# Mutating a minibinder against a Burkholderiales phosphoribosyltransferase family protein

The binder covered a mostly helical surface on its target, a phosphoribosyltransferase family protein from Burkholderiales. The site had a hydrophobic center, charged residues around the rim and a short loop at one edge. All structures were computed, and each gain, loss or tie in binding was predicted rather than measured.

Target sequence: MTHPLFVWTDDKVLKQHPSYQSAKAGDADAAIALVSDIAGPLLRDVISRMDAGTLPVDVIFVAPHAREARGDNAIPQVLATMLAIAGGVVDEDIVQTTKVYHTGADPMERLNARASFHGVVFRGSDYVLVDDVMTLGGTLCDLADHIRRGGGNVVAAAVLVSASRS

Starting binder: NVMEEKIKKFTKKAKKLAEEFADALGEDDDREKYRKLIKKIKDFQDELWEFAEENKDDDDDDKEARKSFRKLIEKMLFISRALLEKMRRR

Structure prediction before any mutation:
């Protein structure tokens, strides 16, 4: 079912990085510093798989991001941008929205708002999901569902941490 | 096709620089290695810029090539920014 192809580090290494909190809060420079410190091996793995033909060279890297949200986690989009250096492109069409309320929405509606994704999916294209942390049933599953409904192929997930059960 | 061949050549060079970038990120906080790579990136950016200037009057027939060219520039800018951030936070 899931294909966590490129997992680099454990949760403590990620969360203890000096730039982690700022990057999670939307600071792009902090996110660049963080991925540059810890995601080099992940980039190397992408390059190697493209060279070996086990990952298409024309994949679309797609990370959850909100177009309008302040304080949106900068890490996934910056990581996707870094990995696309190997080849392929970063998605510019799919955006996440977590705001489904108007002024006056009760607190429970705000807590129950799940991520939804909007935007064009290119039928038949190969997508690599990108995120800092992958959890079962989380945002990446919702993103994968959107891509599959649009006729795209989810061929891998590239994450810094997989919160797996072991 | 001369334009497509040139873009292919640039793409191959960009891939080699991506490999050097991944190596530079790997283990060492070697400022001289970062500086050398930044210089290679700047030289490549100058080459891309010169190509863009030589072809700016070919305005309506290579939209896909221009998009590919723009993506190469963006990738090189990202590498430069990442290396400079790494040196700055050291």
């Amino acid at each position: 079912m899931t294909h966590p192809l490129f997992v680099w580090t454990d949760d403590k290494v990620l969360k203890q990085h000096p730039s982690y909190q700022s990057a999670k809060a939307g600071d792009a420079d902090a996110a660049i510093a963080l991925v540059s410190d810890i995601a080099g091996p992940l980039l190397r793995d992408v390059i190697s798989r493209m060279d070996a033909g086990t990952l298409p060279v024309d994949v679309i890297f797609v990370a959850p991001h909100a177009r309008e949200a302040r304080g949106d986690n900068a890490i996934p989009q910056v990581l996707a941008t870094m990995l696309a250096i190997a080849g392929g492109v970063v998605d510019e069409d799919i955006v996440q929205t977590t705001k489904v309320y108007h002024t006056g929405a009760d607190p429970m509606e705000r807590l129950n708002a799940r991520a939804s994704f909007h935007g064009v999916v290119f039928r038949g294209s190969d997508y690599v999901l990108v995120d800092d942390v992958m959890t079962l049933g989380g945002t990446l599953c919702d993103l994968a569902d959107h891509i599959r409904r649009g006729g795209g192929n989810v061929v891998a997930a590239a994450v810094l941490v997989s919160a797996s059960r072991s | 096709n001369v334009m497509e061949e040139k873009i292919k050549k640039f793409t191959k060079k960009a891939k080699k620089l991506a490999e050097e970038f991944a190596d530079a990120l790997g283990e060492d906080d070697d400022r001289e290695k970062y500086r050398k790579l930044i210089k290679k990136i700047k030289d490549f950016q100058d080459e891309l810029w010169e190509f863009a200037e030589e072809n700016k009057d070919d305005d309506d027939d290579d939209k896909e090539a221009r998009k590919s060219f723009r993506k190469l520039i963006e990738k090189m800018l990202f590498i430069s920014r990442a290396l400079l951030e790494k040196m700055r936070r050291r």

The binder met this surface with helices 1 and 3. Each round added mutations to the baseline, the best design up to that point.

## Round 1: K15A/F78M

As far as binding the target went, K15A/F78M was predicted to be detrimental. In helix 1, Ala15 gave up lysine's salt bridge to target Asp51, and binder Glu19 lost touch with target Ile47. In helix 3, Phe78 had rested against the target's Ile32, Val78, Thr81, Met82 and Ile85, whereas methionine reached only Thr81 and Ile85. Either mutation could have accounted for the decline.

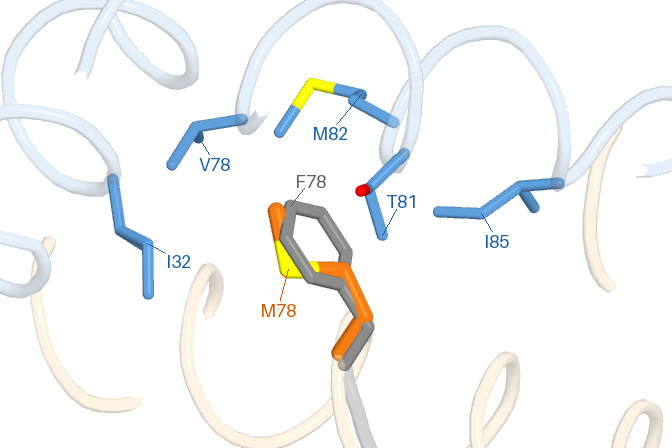
F78M beside target Ile32, Val78, Thr81, Met82 and Ile85, with the old side chain gray, the new one orange and target residues blue. Only one of the repeated predictions is pictured each time, with dashes for its possible hydrogen bonds; only those that persist from model to model count as bonds in the text.

## Round 2: F78L/K86N

Judged against the baseline, F78L/K86N conferred greatly diminished predicted binding. Binder Lys86, in helix 3, had touched target Ser36 and paired with Asp37. The variant could not be placed reliably, but neutral asparagine cannot form that salt bridge, and leucine probably covered less surface than the phenyl ring.

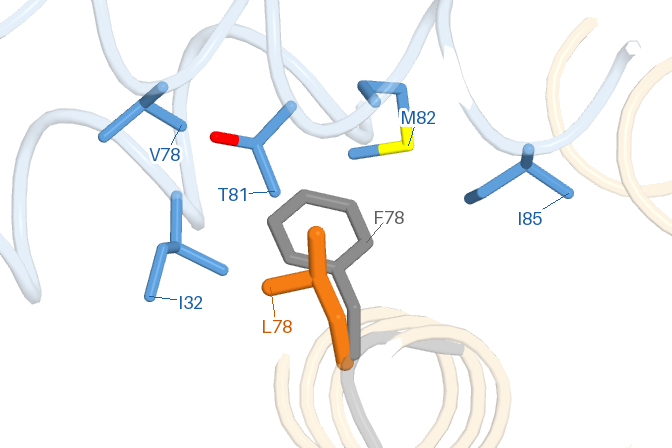
F78L with target Ile32, Val78, Thr81, Met82 and Ile85.

## Round 3: K75L/F78M

The computed affinity of K75L/F78M came out far behind the baseline. Lys75 in binder helix 3 had leaned on target Ile85 and hydrogen-bonded to the backbone of Ala84 and Gly88. No dependable complex emerged. Leucine's side chain cannot donate those bonds, which may have compounded the loss of the binder's Phe78 ring.

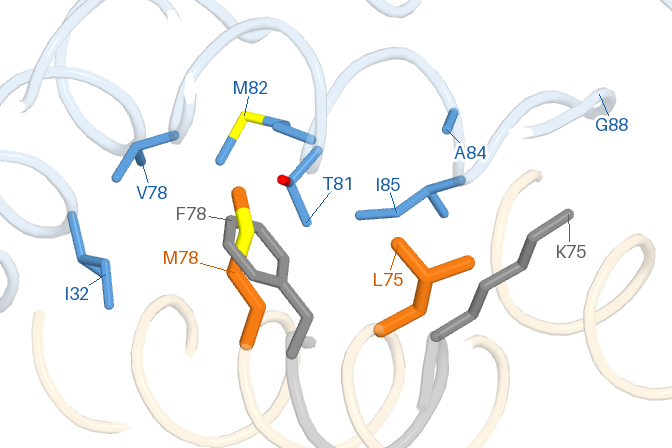
K75L/F78M with target Ile32, Val78, Thr81, Met82, Ala84, Ile85 and Gly88.

## Round 4: E19S/K75R

For target binding, E19S/K75R was modelled as beneficial, and it became the baseline. Binder Glu19 had touched target Ile47 but sat near the like charge of Asp51. Serine removed that charge and hydrogen-bonded to target Arg44. Binder Arg75 kept lysine's contacts and added target Gly87, while binder Phe21 lost contact with target Met82. Relieved repulsion and a closer fit to the loop were both plausible causes.

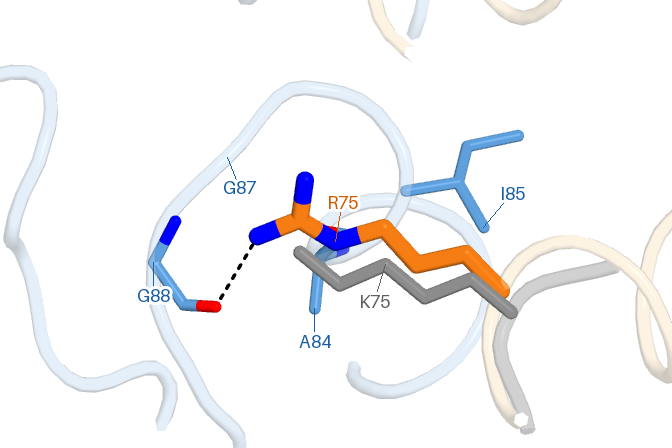
K75R with target Ala84, Ile85, Gly87 and Gly88.

## Round 5: F21Y/K86E

Relative to the new baseline, F21Y/K86E gave much weaker predicted binding. In helix 1, Tyr21 retained phenylalanine's packing against target Leu43 and Ile85, reached Met82 and hydrogen-bonded to Ser36. Binder Glu86 still touched target Ser36, but put a negative charge beside Asp37 in place of a salt bridge. That reversal seemed the likelier cause.

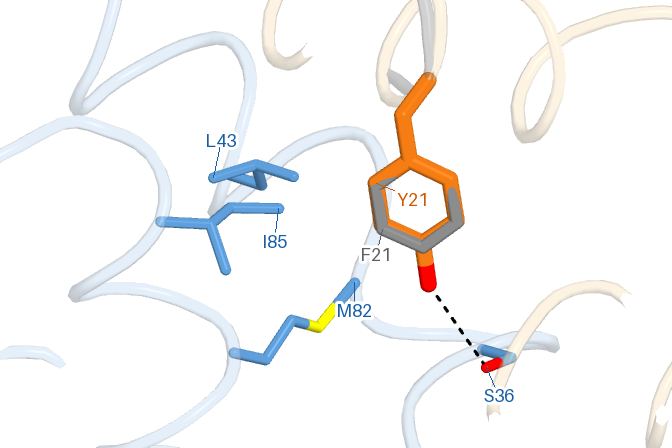
F21Y with target Ser36, Leu43, Met82 and Ile85.

## Round 6: L25Y/F78M

In modelled affinity, L25Y/F78M fell far short of the baseline. Leu25 in binder helix 1 had lain against target Ser36 and Gly40. The variant's placement was uncertain, but tyrosine may have been too bulky so close to the target helix, on top of the missing ring at binder position 78.

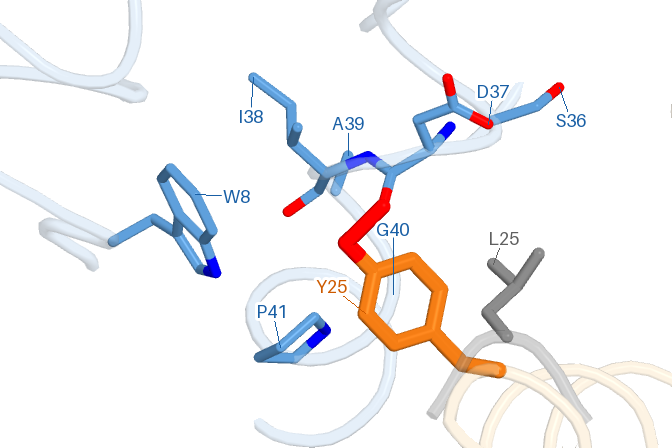
L25Y with target Trp8 and the stretch from Ser36 to Pro41.

## Round 7: F21Y/R81K

Where predicted binding was concerned, F21Y/R81K was about neutral, and the baseline stood. Binder Tyr21 again hydrogen-bonded to target Ser36. In helix 3, Lys81 preserved arginine's salt bridge to target Asp29 and its contact with Ile32. Tyrosine's tolerance here strengthened the case that K86E had driven the loss in round 5.

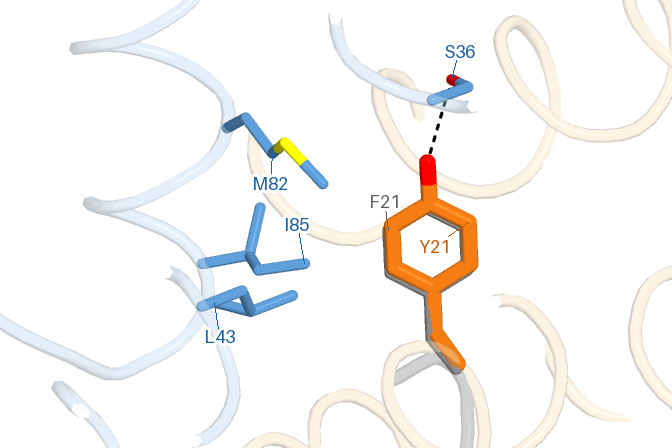
F21Y among target Ser36, Leu43, Met82 and Ile85.

## Round 8: F78Y/A82S

Compared with the baseline, F78Y/A82S sharply reduced computed binding. Binder Tyr78 hydrogen-bonded to the backbone of target Val78 and kept Thr81 and Met82, but lost Ile85. Ser82 in helix 3, like alanine, only grazed target Ile32 and Ser36. Elsewhere, binder Phe21 gained target Met82, and binder Lys86 slipped off target Ser36. Burying a hydroxyl in the hydrophobic center may have cost more than its bond repaid.

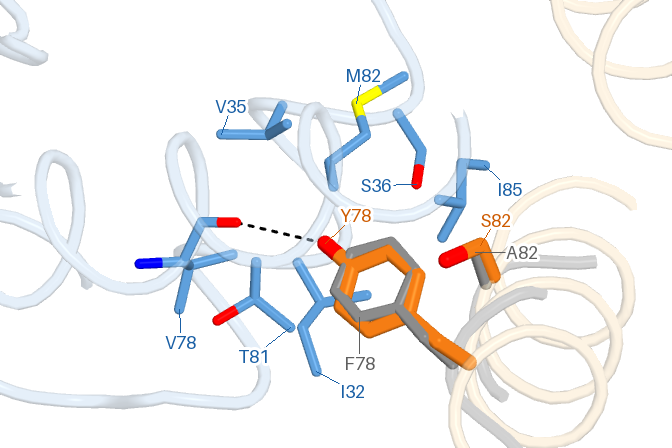
F78Y/A82S with target Ile32, Val35, Ser36, Val78, Thr81, Met82 and Ile85.

## Round 9: A18V/A82T

The predicted affinity of A18V/A82T came out roughly even with the baseline, which was retained. Val18 in helix 1 kept alanine's contact with target Ile85 and added Ile47, while binder Thr82 settled against target Ile32. Both sites appeared to have room for a branched side chain, though the extra packing brought no evident gain.

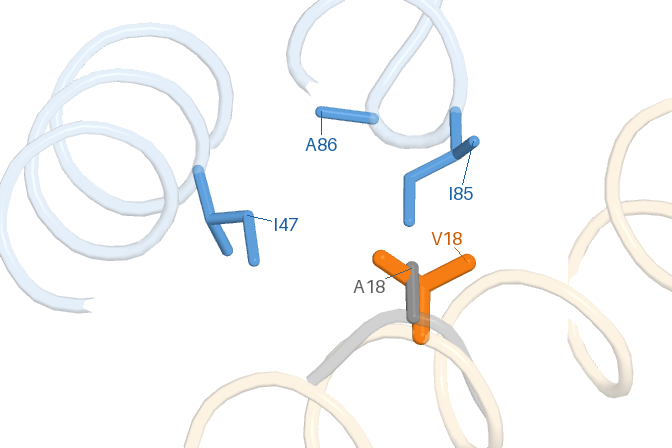
A18V with target Ile47, Ile85 and Ala86.

## Round 10: D23L/K86P

For binding to the target, D23L/K86P was predicted to be highly detrimental. It removed the salt bridges from binder Asp23, in helix 1, to target Arg44 and from binder Lys86 to target Asp37. Proline may also have distorted helix 3, although there was no trustworthy pose to inspect.

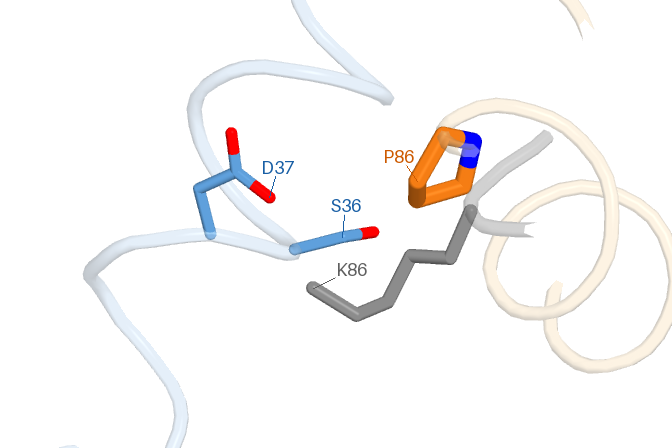
K86P with target Ser36 and Asp37.

## Round 11: F21K/R75P

Judged against the baseline, F21K/R75P conferred far poorer modelled binding. The bound arrangement was unresolved. Lysine would have brought a charge to where binder Phe21 met target Leu43 and Ile85. Proline could not replace the hydrogen bonds from binder Arg75 to the target backbone, and probably strained its own helix.

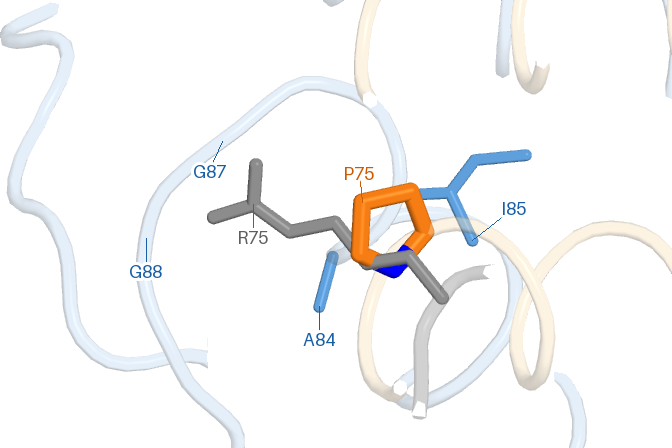
R75P, laid onto the earlier design's pose, with target Ala84, Ile85, Gly87 and Gly88.

## Round 12: K15R/A82V

The expected affinity of K15R/A82V was about level with the baseline, so neither mutation was kept. Binder Arg15 maintained the salt bridge to target Asp51 and added a hydrogen bond to the Ala86 backbone. Binder Val82 still only brushed target Ile32 and Ser36. The binder's Phe21 and Leu25 picked up target Met82, and its Phe78 picked up target Ile32. These added contacts did not explain the tie.

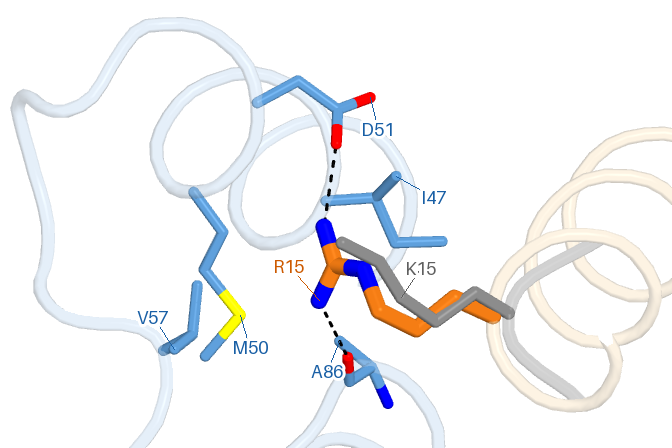
K15R with target Ile47, Met50, Asp51, Val57 and Ala86.

## Round 13: R75S/F78V

In terms of computed binding, R75S/F78V was severely detrimental. No reliable pose was found. Serine was probably too short to reach the backbone of target Ala84 and Gly88 as arginine had, and valine too small to span the patch beneath binder Phe78.

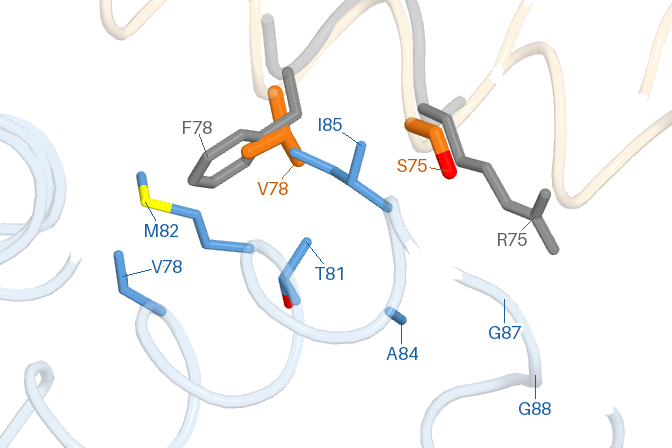
R75S/F78V with target Val78, Thr81, Met82, Ala84, Ile85, Gly87 and Gly88.

## Round 14: F21V/F78M

Set beside the baseline, F21V/F78M greatly weakened predicted binding. The binder's Phe21 and Phe78 had converged on target Ile85 from separate helices. Removing both rings likely left the center underfilled, though the variant's geometry was too uncertain to confirm it.

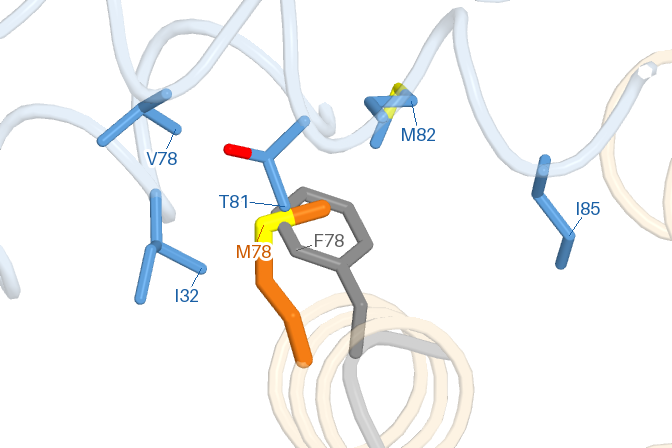
F78M with target Ile32, Val78, Thr81, Met82 and Ile85.

## Round 15: G26I/S68D

The predicted affinity of G26I/S68D came out ahead of the baseline, and both mutations were kept. Gly26 in helix 1 had made no lasting contact, whereas isoleucine lay across target Gly40, Pro41 and Arg44. Position 68 in helix 3 had no stable target partner as serine or aspartate. The new packing was the likelier source of the gain, but neither mutation was tested alone.

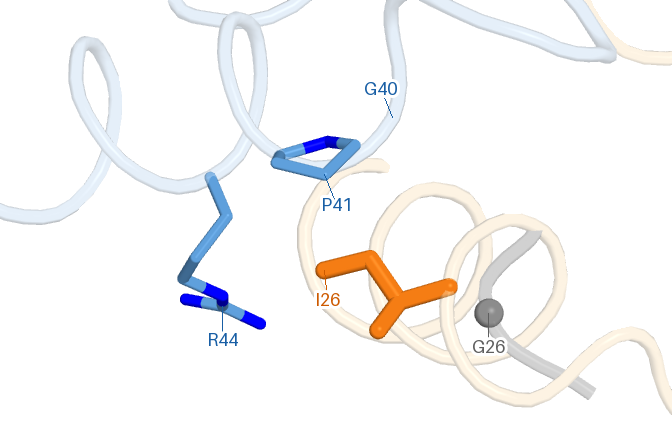
G26I with target Gly40, Pro41 and Arg44.

## The resulting design

The best design carried E19S/G26I/S68D/K75R. Its predicted binding was far better than the starting binder's, and its interface was modelled with confidence.

Final binder: NVMEEKIKKFTKKAKKLASEFADALIEDDDREKYRKLIKKIKDFQDELWEFAEENKDDDDDDKEARKDFRKLIERMLFISRALLEKMRRR

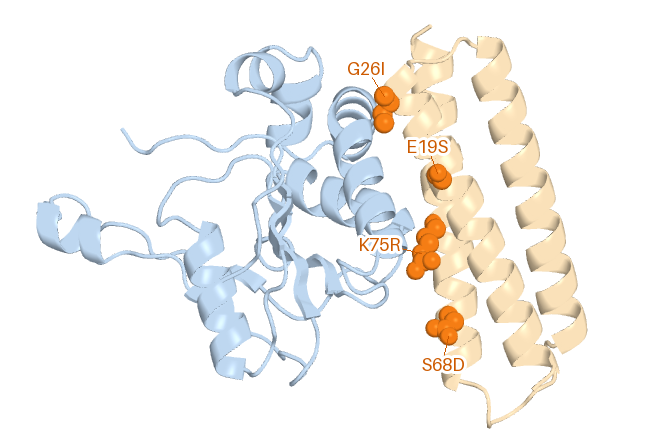
The whole final complex, with the target pale blue, the binder pale orange and side chains that differ from the start as orange spheres.

## What this target wants from a binder

Because mutations came in pairs, the preferences at single positions were inferred. At the center, the predictions favored aromatic rings around target Ile85: phenylalanine at binder position 78, and phenylalanine or tyrosine at 21. Alongside them, the favored design laid binder Leu25 and Ile26 over target Gly40. Binder positions 18 and 82 tolerated small branched side chains without a clear benefit.

At the rim, the predictions favored complementary polar groups. Lysine or arginine suited binder positions 15 and 81, opposite target Asp51 and Asp29. Binder Lys86 matched target Asp37, binder Ser19 and Asp23 engaged target Arg44, and binder Arg75 supplied a long hydrogen-bond donor for the backbone of target Ala84 and Gly88.

The predictions disfavored designs that shrank the central rings, put tyrosine at binder position 25 or 78, gave up the positive side chain at 75 or 86, or introduced proline into helix 3.